Target, a PqqD family protein from Nostocales: MNQVTSILNQKLSIPENVLAQELNGEIVILNMDSETYYSLNSVGSRIWQLLANSENVETAMQQLLQIYLVDETALLRDVTEFVKELSKEELLISYDSQELEEESLL
Starting binder, a nanobody (VHH): QVQLVESGGGLVQAGGSLRLSCAASGSTSTILGVGWYRQAPGKERELVAAIDFIEDTTYYADSVKGRFTISRDNAKNTVYLQMNSLKPEDTAVYYCAALKSRLGLYYWGQGTQVTVSS

Structure prediction before any mutation:
Amino acid sequence: MNQVTSILNQKLSIPENVLAQELNGEIVILNMDSETYYSLNSVGSRIWQLLANSENVETAMQQLLQIYLVDETALLRDVTEFVKELSKEELLISYDSQELEEESLL
Amino acid sequence: QVQLVESGGGLVQAGGSLRLSCAASGSTSTILGVGWYRQAPGKERELVAAIDFIEDTTYYADSVKGRFTISRDNAKNTVYLQMNSLKPEDTAVYYCAALKSRLGLYYWGQGTQVTVSS
């Protein structure tokens, strides 16, 4: 199991302390805890929202490959780096989707 | 995390010059480029100049072309905006923004005020 396979199983969500407002196809983001402003251009905005609304990263990747004419290996590298950067800034939280299913057996 | 600190703003007479600095600290190795934006009272924030660290190319808005120059000093992790022939219309808060991902994630500084008096 390498790092690429591990990310594909992750389920991502946007933390509650993150405020986002769409403006002209871009998203302006405030992390309320750090009081730091970010933005995403139109492409980044679409990918961030898709990652947060997909069952896991693999599902999001499948949709992105249908939307964009890009090399799969290059896209996965860019998405992996994007998720890493967003997580460092606390703009995404990740869960292993397999762990979530196991916890629901109660 | 990355911190961006703008400096070099102030009050200057029309026709004068200022040099803005955007100093980056923290996790700077993932920065792909830096842009300078400005926002005047009652107006939308606009891109003024940018430098792409990968292709080593620059961009300038038409309103500042020939008057402003963006440059970087890799040893200091600093990007500069040299502003010459300043006009009252250049009065704004100037922000630097760092591109942190090829997929369009930008991290913003807190801004520095530039005021150009007639």
């Amino acid at each position: 199991m390498n790092q690429v396979t591990s990310i594909l199983n992750q389920k991502l969500s946007i933390p509650e302390n993150v405020l986002a407002q769409e403006l002209n196809g871009e998203i302006v983001i405030l992390n309320m805890d750090s009081e730091t402003y970010y933005s995403l251009n139109s492409v980044g905005s679409r990918i961030w929202q898709l990652l947060a609304n997909s069952e896991n990263v693999e599902t999001a990747m499948q949709q992105l490959l249908q939307i964009y004419l890009v090399d799969e290996t290059a896209l996965l590298r860019d998405v992996t780096e994007f998720v890493k950067e967003l997580s460092k800034e606390e703009l995404l939280i990740s869960y292993d989707s397999q762990e979530l299913e196991e916890e629901s057996l109660l | 995390q990355v911190q961006l600190v703008e400096s070099g703003g102030g009050l200057v007479q029309a026709g004068g010059s200022l040099r803005l600095s955007c100093a980056a600290s923290g996790s700077t190795s993932t920065i792909l480029g830096v842009g300078w934006y400005r926002q005047a009272p009652g107006k939308e924030r606009e891109l003024v100049a940018a430098i792409d660290f990968i292709e080593d190319t620059t961009y300038y808005a038409d309103s500042v072309k020939g008057r402003f120059t963006i440059s970087r000093d890799n040893a200091k992790n600093t990007v500069y905006l040299q502003m010459n022939s300043l006009k009252p219309e250049d009065t704004a808060v100037y922000y630097c923004a760092a591109l942190k991902s090829r997929l369009g994630l930008y991290y913003w500084g807190q801004g520095t005020q530039v005021t150009v008096s007639s």

Every structure, contact and outcome described here is computed, and nothing has been measured at the bench. Residues are numbered sequentially along each chain, not by an antibody scheme.

The site on the target combines a strand, T36 to L40, with the loop residue N41 and two helical stretches, one holding V43, G44 and I47 and the other running from D78 to E89. It offers three kinds of surface: a nonpolar patch (I47, V79, F82), an acidic helix face (D78, E85, E89) and an exposed strand edge.

The starting binder meets this site mainly with CDR3. Its L103 packs on the target's I47, D78, V79 and F82, while its L105 packs on Y38, L40, E85 and L86. Backbone hydrogen bonds run from the binder's L103, G104, Y106 and W108 to the target's G44, N41, S39 and Y37. At the edges, the binder's K100 forms a salt bridge with E85, T30 in CDR1 hydrogen-bonds to the same glutamate, and Y107 packs on T36 and Y38. This design is the first running best.

It is through I31->L and R102->K that the binder is modified, and its predicted affinity for the target falls. In the running best, I31 in CDR1 has no lasting contact with the target, and R102 in CDR3 only grazes the target's D78. In the variant, neither new side chain can be placed with confidence. Lysine keeps arginine's positive charge, so loss of charge is not the reason, and the contacts do not explain the drop. The starting design remains the running best.

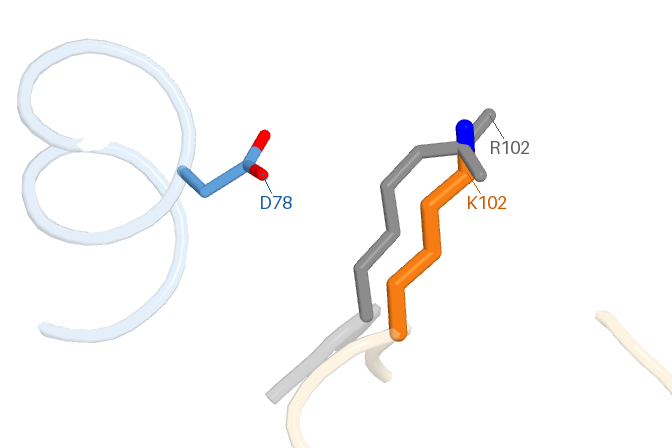
Close-up of the R102->K replacement, with the target's D78; here and in the other close-ups the old side chain is gray, the new one orange and the target's residues blue. In every panel, a dashed line is a polar contact in that particular model; the text follows the consensus of the predictions, so the two can differ.

Were the binder to take on L103->E and G104->T, the predicted result would be a large loss of binding. Both residues sit in CDR3, where L103 fills the nonpolar patch and G104 bonds through its backbone to the target's N41. The model gives no reliable position for either replacement. A likely reason is that E103 brings a negative charge to a patch that is largely nonpolar and borders the target's D78, though the share due to T104 is unknown. The running best is unchanged.

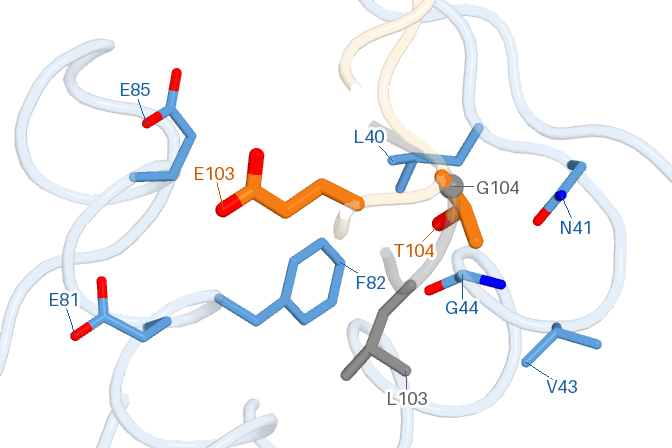
Close-up of the L103->E and G104->T replacements, with the target's L40, N41, V43, G44, E81, F82 and E85.

Under K100->L and L103->V, predicted binding to the target is better. K100 gives up its salt bridge with the target's E85, and L100 packs on E89 instead. V103 keeps the backbone hydrogen bond to G44 and the packing on I47 and F82, but no longer packs on D78 or V79. Nearby, the binder's R102 gains a salt bridge with D78. That new pairing of opposite charges may contribute, but the two replacements cannot be separated here. The variant becomes the running best.

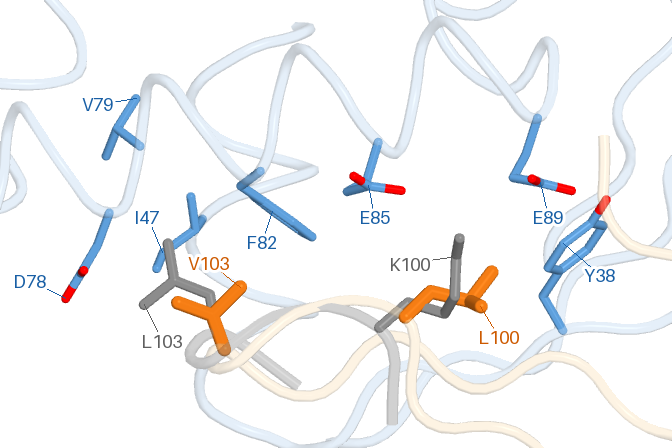
Close-up of the L103->V and K100->L replacements, with the target's Y38, I47, D78, V79, F82, E85 and E89.

In the V103->T variant, the binder's hold on the target is predicted to be weaker. The listed contacts at this position do not change: T103, like V103, bonds through its backbone to the target's G44 and packs on I47 and F82. What differs is polarity. Threonine is close to valine in size but carries a hydroxyl, which probably suits this nonpolar patch less well. The running best keeps V103.

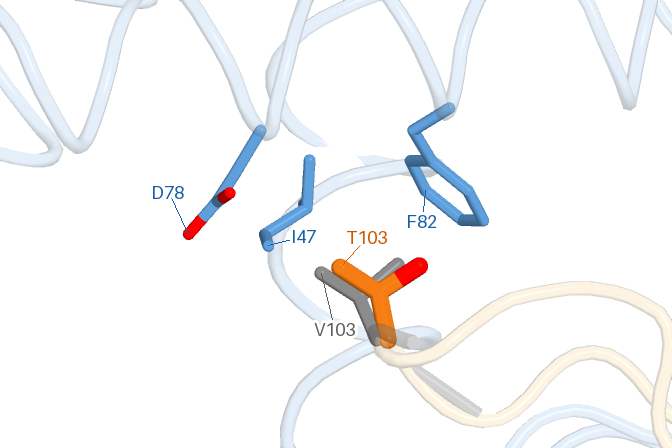
Close-up of the V103->T replacement, with the target's I47, D78 and F82.

It is through Y107->G that the binder is modified, and its predicted affinity for the target rises. Y107, near the end of CDR3, packs on the target's T36 and Y38, whereas G107 makes only slight contact with Y37 and Y38. Elsewhere, the binder's Q1 now packs on E90, V2 on E89 and L100 on Y38. Removing the bulky aromatic ring may let these neighbors settle closer to the target. The variant becomes the running best.

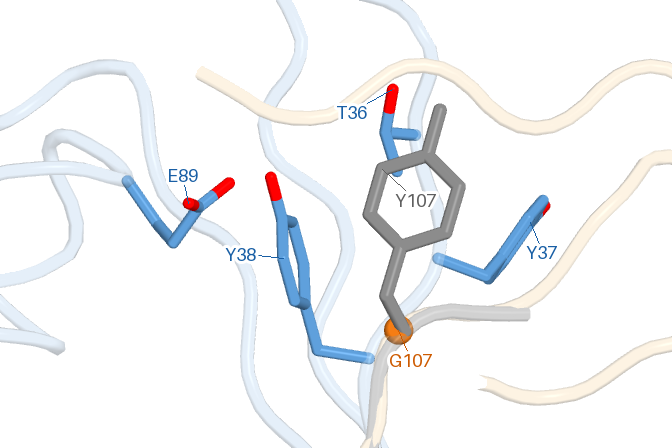
Close-up of the Y107->G replacement, with the target's T36, Y37, Y38 and E89.

Were the binder to take on V103->M and G107->L, the predicted result would be an improvement in binding. V103 packs on the target's I47, D78 and F82; M103 packs on D78 and F82 and forms a backbone hydrogen bond with G44. L107 restores packing on T36 and Y38, which G107 had barely made. The binder's Q1 and V2 lose their contacts with E90 and E89. The added nonpolar surface may outweigh that loss, but the pair does not show which replacement matters. The variant becomes the running best.

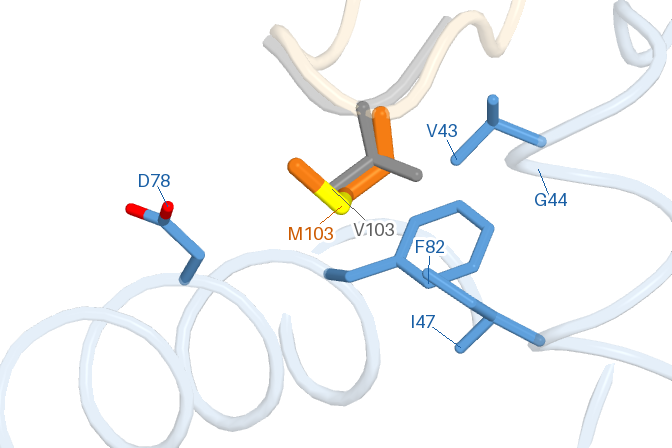
Close-up of the V103->M replacement, with the target's V43, G44, I47, D78 and F82.

Under L100->F and Y106->H, predicted binding to the target is far worse. The direct contacts survive: F100 still packs on the target's E89, and H106 still bonds through its backbone to S39. The losses fall on neighbors, as the binder's G104 drops its backbone hydrogen bond to N41 and L105 its packing on E85, while M103 gains I47. The two new rings may disturb the loop between them, though neither can be blamed alone. The running best is unchanged.

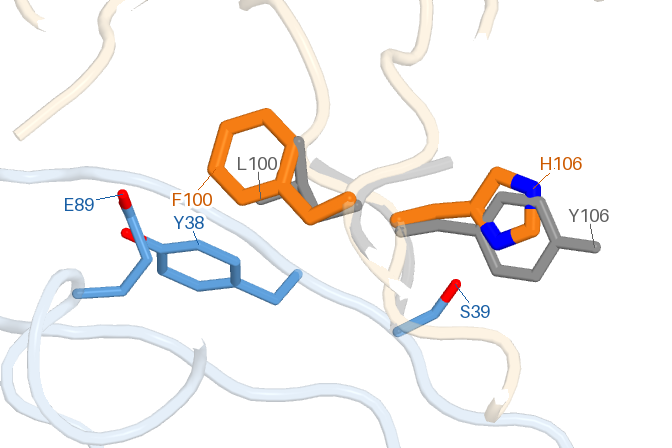
Close-up of the Y106->H and L100->F replacements, with the target's Y38, S39 and E89.

In the S29->L and G104->A variant, the binder's hold on the target is predicted to be weaker. S29 in CDR1 only brushes the target's K88, and L29 has no steady contact at all. At position 104, the backbone hydrogen bond to N41 gives way to packing on N41. The binder's M103 also loses its backbone bond to G44, though it gains I47, and L105 no longer packs on E85. Even alanine's small side chain may be too much at 104, but S29->L could share the cost. The running best stands.

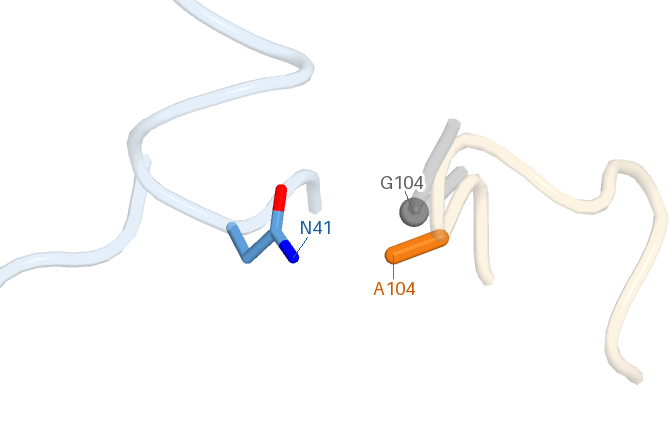
Close-up of the G104->A replacement, with the target's N41.

It is through L100->H and L107->Y that the binder is modified, and its predicted affinity for the target falls sharply. L100 packs on the target's E89, and L107 on T36 and Y38. In the variant, both replacements lack a dependable placement. Each exchanges an aliphatic side chain for a more polar ring, which may suit these spots less well, but their effects remain joined. The running best is unchanged.

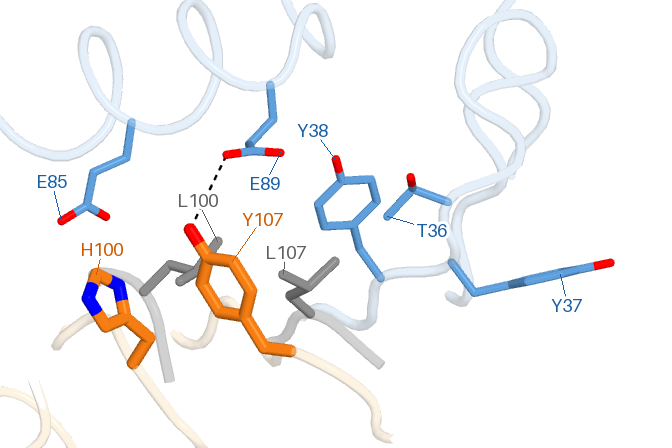
Close-up of the L107->Y and L100->H replacements, with the target's T36, Y37, Y38, E85 and E89.

Were the binder to take on S101->R and L105->F, the predicted result would be a large loss of binding. S101 packs on the target's E85, and L105 sits against Y38, L40, E85 and L86. Neither R101 nor F105 settles in a trustworthy position. Both side chains are larger than those they replace, so crowding is a plausible cause, even though arginine's charge could in principle suit the acidic helix. The running best is unchanged.

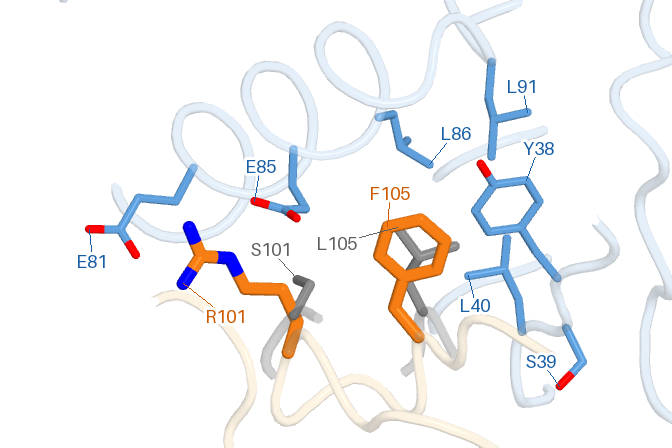
Close-up of the L105->F and S101->R replacements, with the target's Y38, S39, L40, E81, E85, L86 and L91.

Under M103->L and L107->V, predicted binding to the target is better. L103 keeps the backbone hydrogen bond to G44 and packs on I47, D78, V79 and F82, a wider set than M103 reaches. V107 packs on Y38 but gives up T36. In CDR1, the binder's T30 regains its hydrogen bond to E85 and its packing there. Fuller nonpolar contact at 103 may help, although the contribution of V107 is not isolated. The variant becomes the running best.

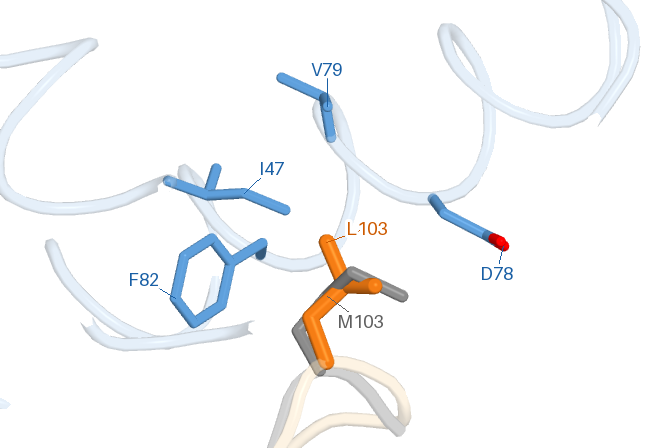
Close-up of the M103->L replacement, with the target's I47, D78, V79 and F82.

In the L100->K variant, the binder's hold on the target is predicted to be about the same. L100 packs on the target's E89, while K100 forms salt bridges with both E85 and E89. The gain in charge pairing may roughly balance the loss of nonpolar packing. The running best keeps L100.

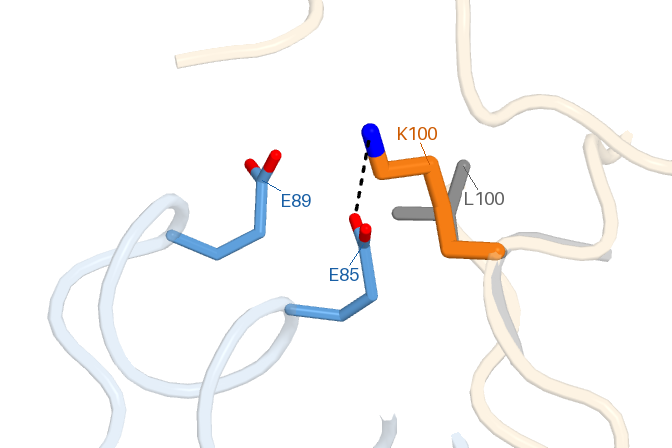
Close-up of the L100->K replacement, with the target's E85 and E89.

It is through L103->W that the binder is modified, and its predicted affinity for the target falls. W103 packs on the target's V43, I47, D78 and F82, but loses V79 and the backbone hydrogen bond to G44. The binder's S101 gains a hydrogen bond to E85 and R102 a salt bridge with E81, while T30 and L105 both lose their contacts with E85. Tryptophan is nonpolar enough for the patch but probably too large for it. The running best keeps L103.

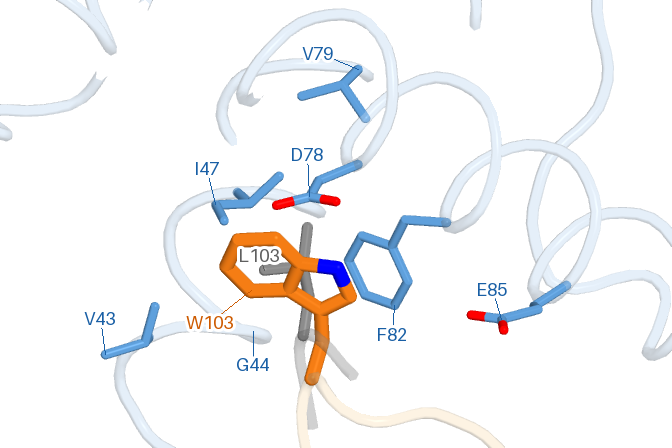
Close-up of the L103->W replacement, with the target's V43, G44, I47, D78, V79, F82 and E85.

Were the binder to take on L100->H, the predicted result would be a large loss of binding. On paper H100 gains contacts, hydrogen-bonding to and packing on the target's E85 and E89, where L100 packs on E89 alone. The only listed loss is the binder's L105 packing on E85. These contacts do not account for so large a drop. The running best is unchanged.

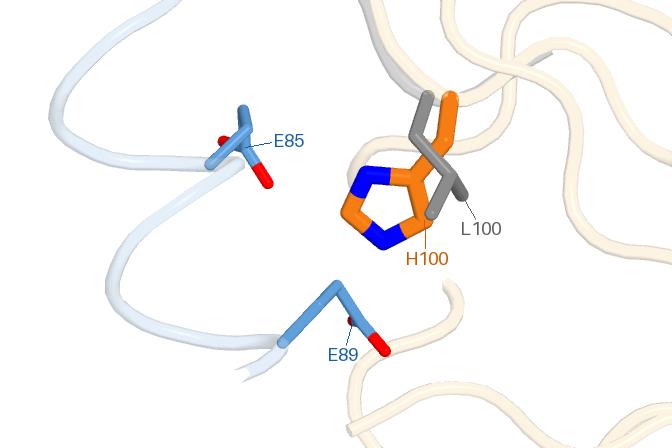
Close-up of the L100->H replacement, with the target's E85 and E89.

Under T30->E and L100->F, predicted binding to the target is far worse. T30 hydrogen-bonds to and packs on the target's E85, whereas E30 places a second negative charge beside it. F100 just touches E85 and loses the packing on E89, and the binder's L103 loses V79. Repulsion between E30 and E85 is a likely contributor, but F100 may add to the damage. The running best is unchanged.

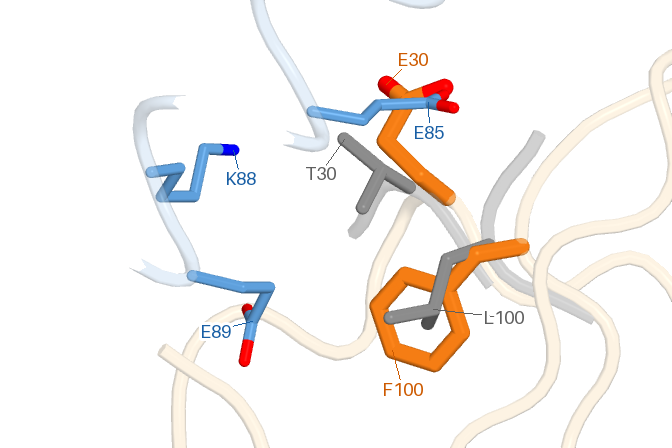
Close-up of the T30->E and L100->F replacements, with the target's E85, K88 and E89.

In the R102->K and V107->Y variant, the binder's hold on the target is predicted to be weaker. K102 keeps the salt bridge with the target's D78 and also packs on it, but lies close to the like-charged R77. Y107 packs on T36 as well as Y38, and the binder's V2 loses its backbone hydrogen bond to E89. The charge clash with R77 may contribute, though the cost cannot be divided between the replacements. The running best is unchanged.

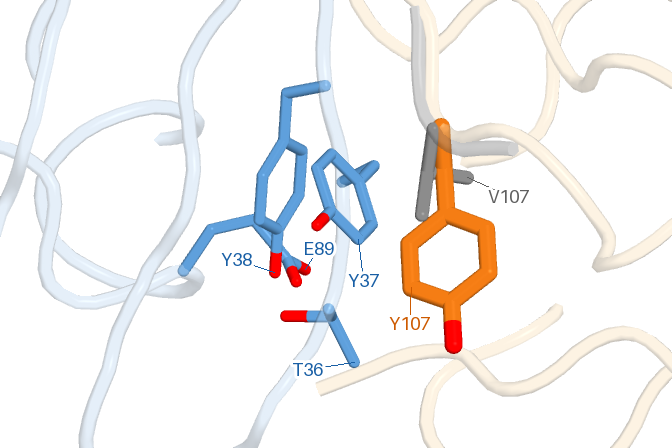
Close-up of the V107->Y replacement, with the target's T36, Y37, Y38 and E89.

It is through S101->H and L105->W that the binder is modified, and its predicted affinity for the target falls sharply. H101 packs on the target's E81 and F82, and its side chain hydrogen-bonds to the backbone of F82, but S101's contact with E85 is gone. W105 keeps all of L105's contacts and adds F82, E89 and L91. Around them, the binder's T30 loses its hydrogen bond to E85, L100 shifts from E89 to Y38, and L103 loses V79, while Q1 gains a hydrogen bond to Y38. The two larger side chains may push neighbors out of place. The running best is unchanged.

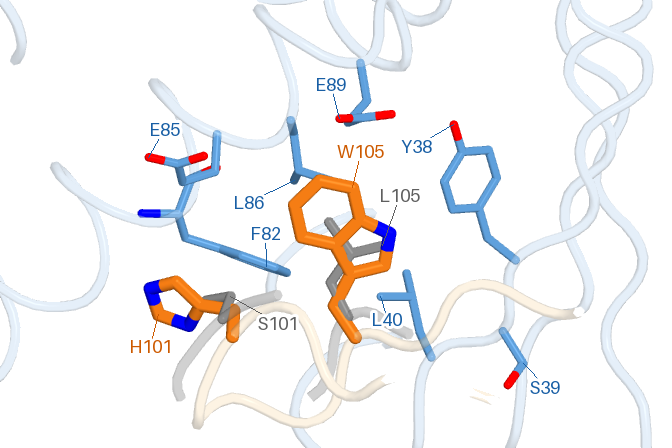
Close-up of the L105->W and S101->H replacements, with the target's Y38, S39, L40, F82, E85, L86 and E89.

Were the binder to take on V107->I, the predicted result would be essentially no change in binding. I107 packs on the target's T36 and Y38, where V107 reaches Y38 only. Both are branched aliphatic side chains, and the extra contact brings no clear predicted gain. The running best keeps V107.

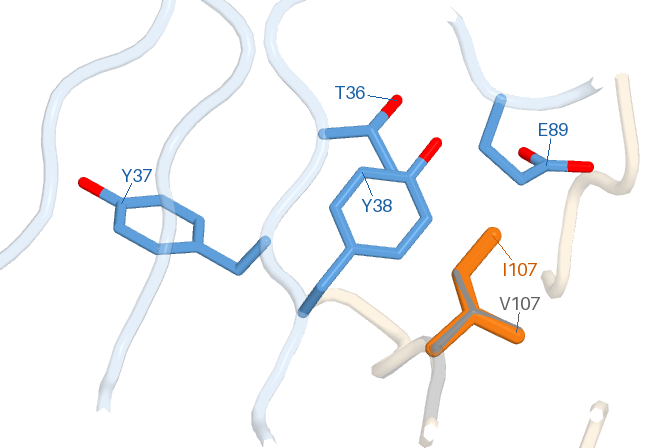
Close-up of the V107->I replacement, with the target's T36, Y37, Y38 and E89.

The overall best is therefore the variant that introduced L103 and V107. It differs from the starting design only by K100->L and Y107->V, since position 103 has returned to leucine, and its predicted binding is far better than the start's.

Final binder: QVQLVESGGGLVQAGGSLRLSCAASGSTSTILGVGWYRQAPGKERELVAAIDFIEDTTYYADSVKGRFTISRDNAKNTVYLQMNSLKPEDTAVYYCAALLSRLGLYVWGQGTQVTVSS

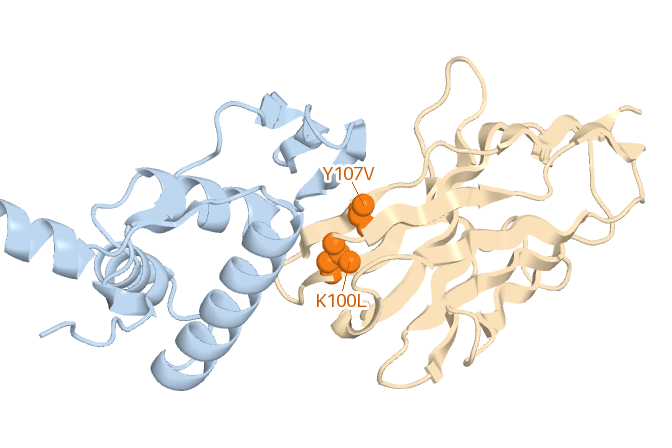
The whole final complex, with the target in pale blue, the binder in pale orange and the side chains that differ from the start as orange spheres.

The predictions favor a binder that lays CDR3 along the target's strand edge and fills the nonpolar patch beside it. Position 103 carries the center of that contact and calls for a medium-sized nonpolar side chain. Valine, methionine and leucine all appear in improving variants, with leucine in the final design, while threonine and tryptophan each lower predicted binding on their own. Glutamate also fares badly there, though only alongside G104->T.

Position 107, facing the target's Y38, favors a side chain without a large ring. Replacing tyrosine with glycine helps on its own, valine and isoleucine score alike, and tyrosine returns only in losing pairs. At position 100, near E85 and E89, leucine and lysine are predicted to be about equal. Histidine is strongly unfavorable by itself, and phenylalanine appears only in losing pairs.

Other positions carry more doubt, because their replacements were always tried in pairs. The predictions favor keeping G104, whose backbone meets N41; L105, which packs between strand and helix; and the small S101. They also favor R102, which pairs with D78, and T30, which bonds to E85. Y106 and W108 add backbone hydrogen bonds to the strand, but Y106 was changed only once, in a pair, and W108 never.

What to avoid follows from the surface: negative charge near the acidic helix, polar groups in the nonpolar patch, and oversized side chains in the middle of CDR3. Extra contacts alone are a poor guide, since H100 and W105 both gain them in variants predicted to bind far worse.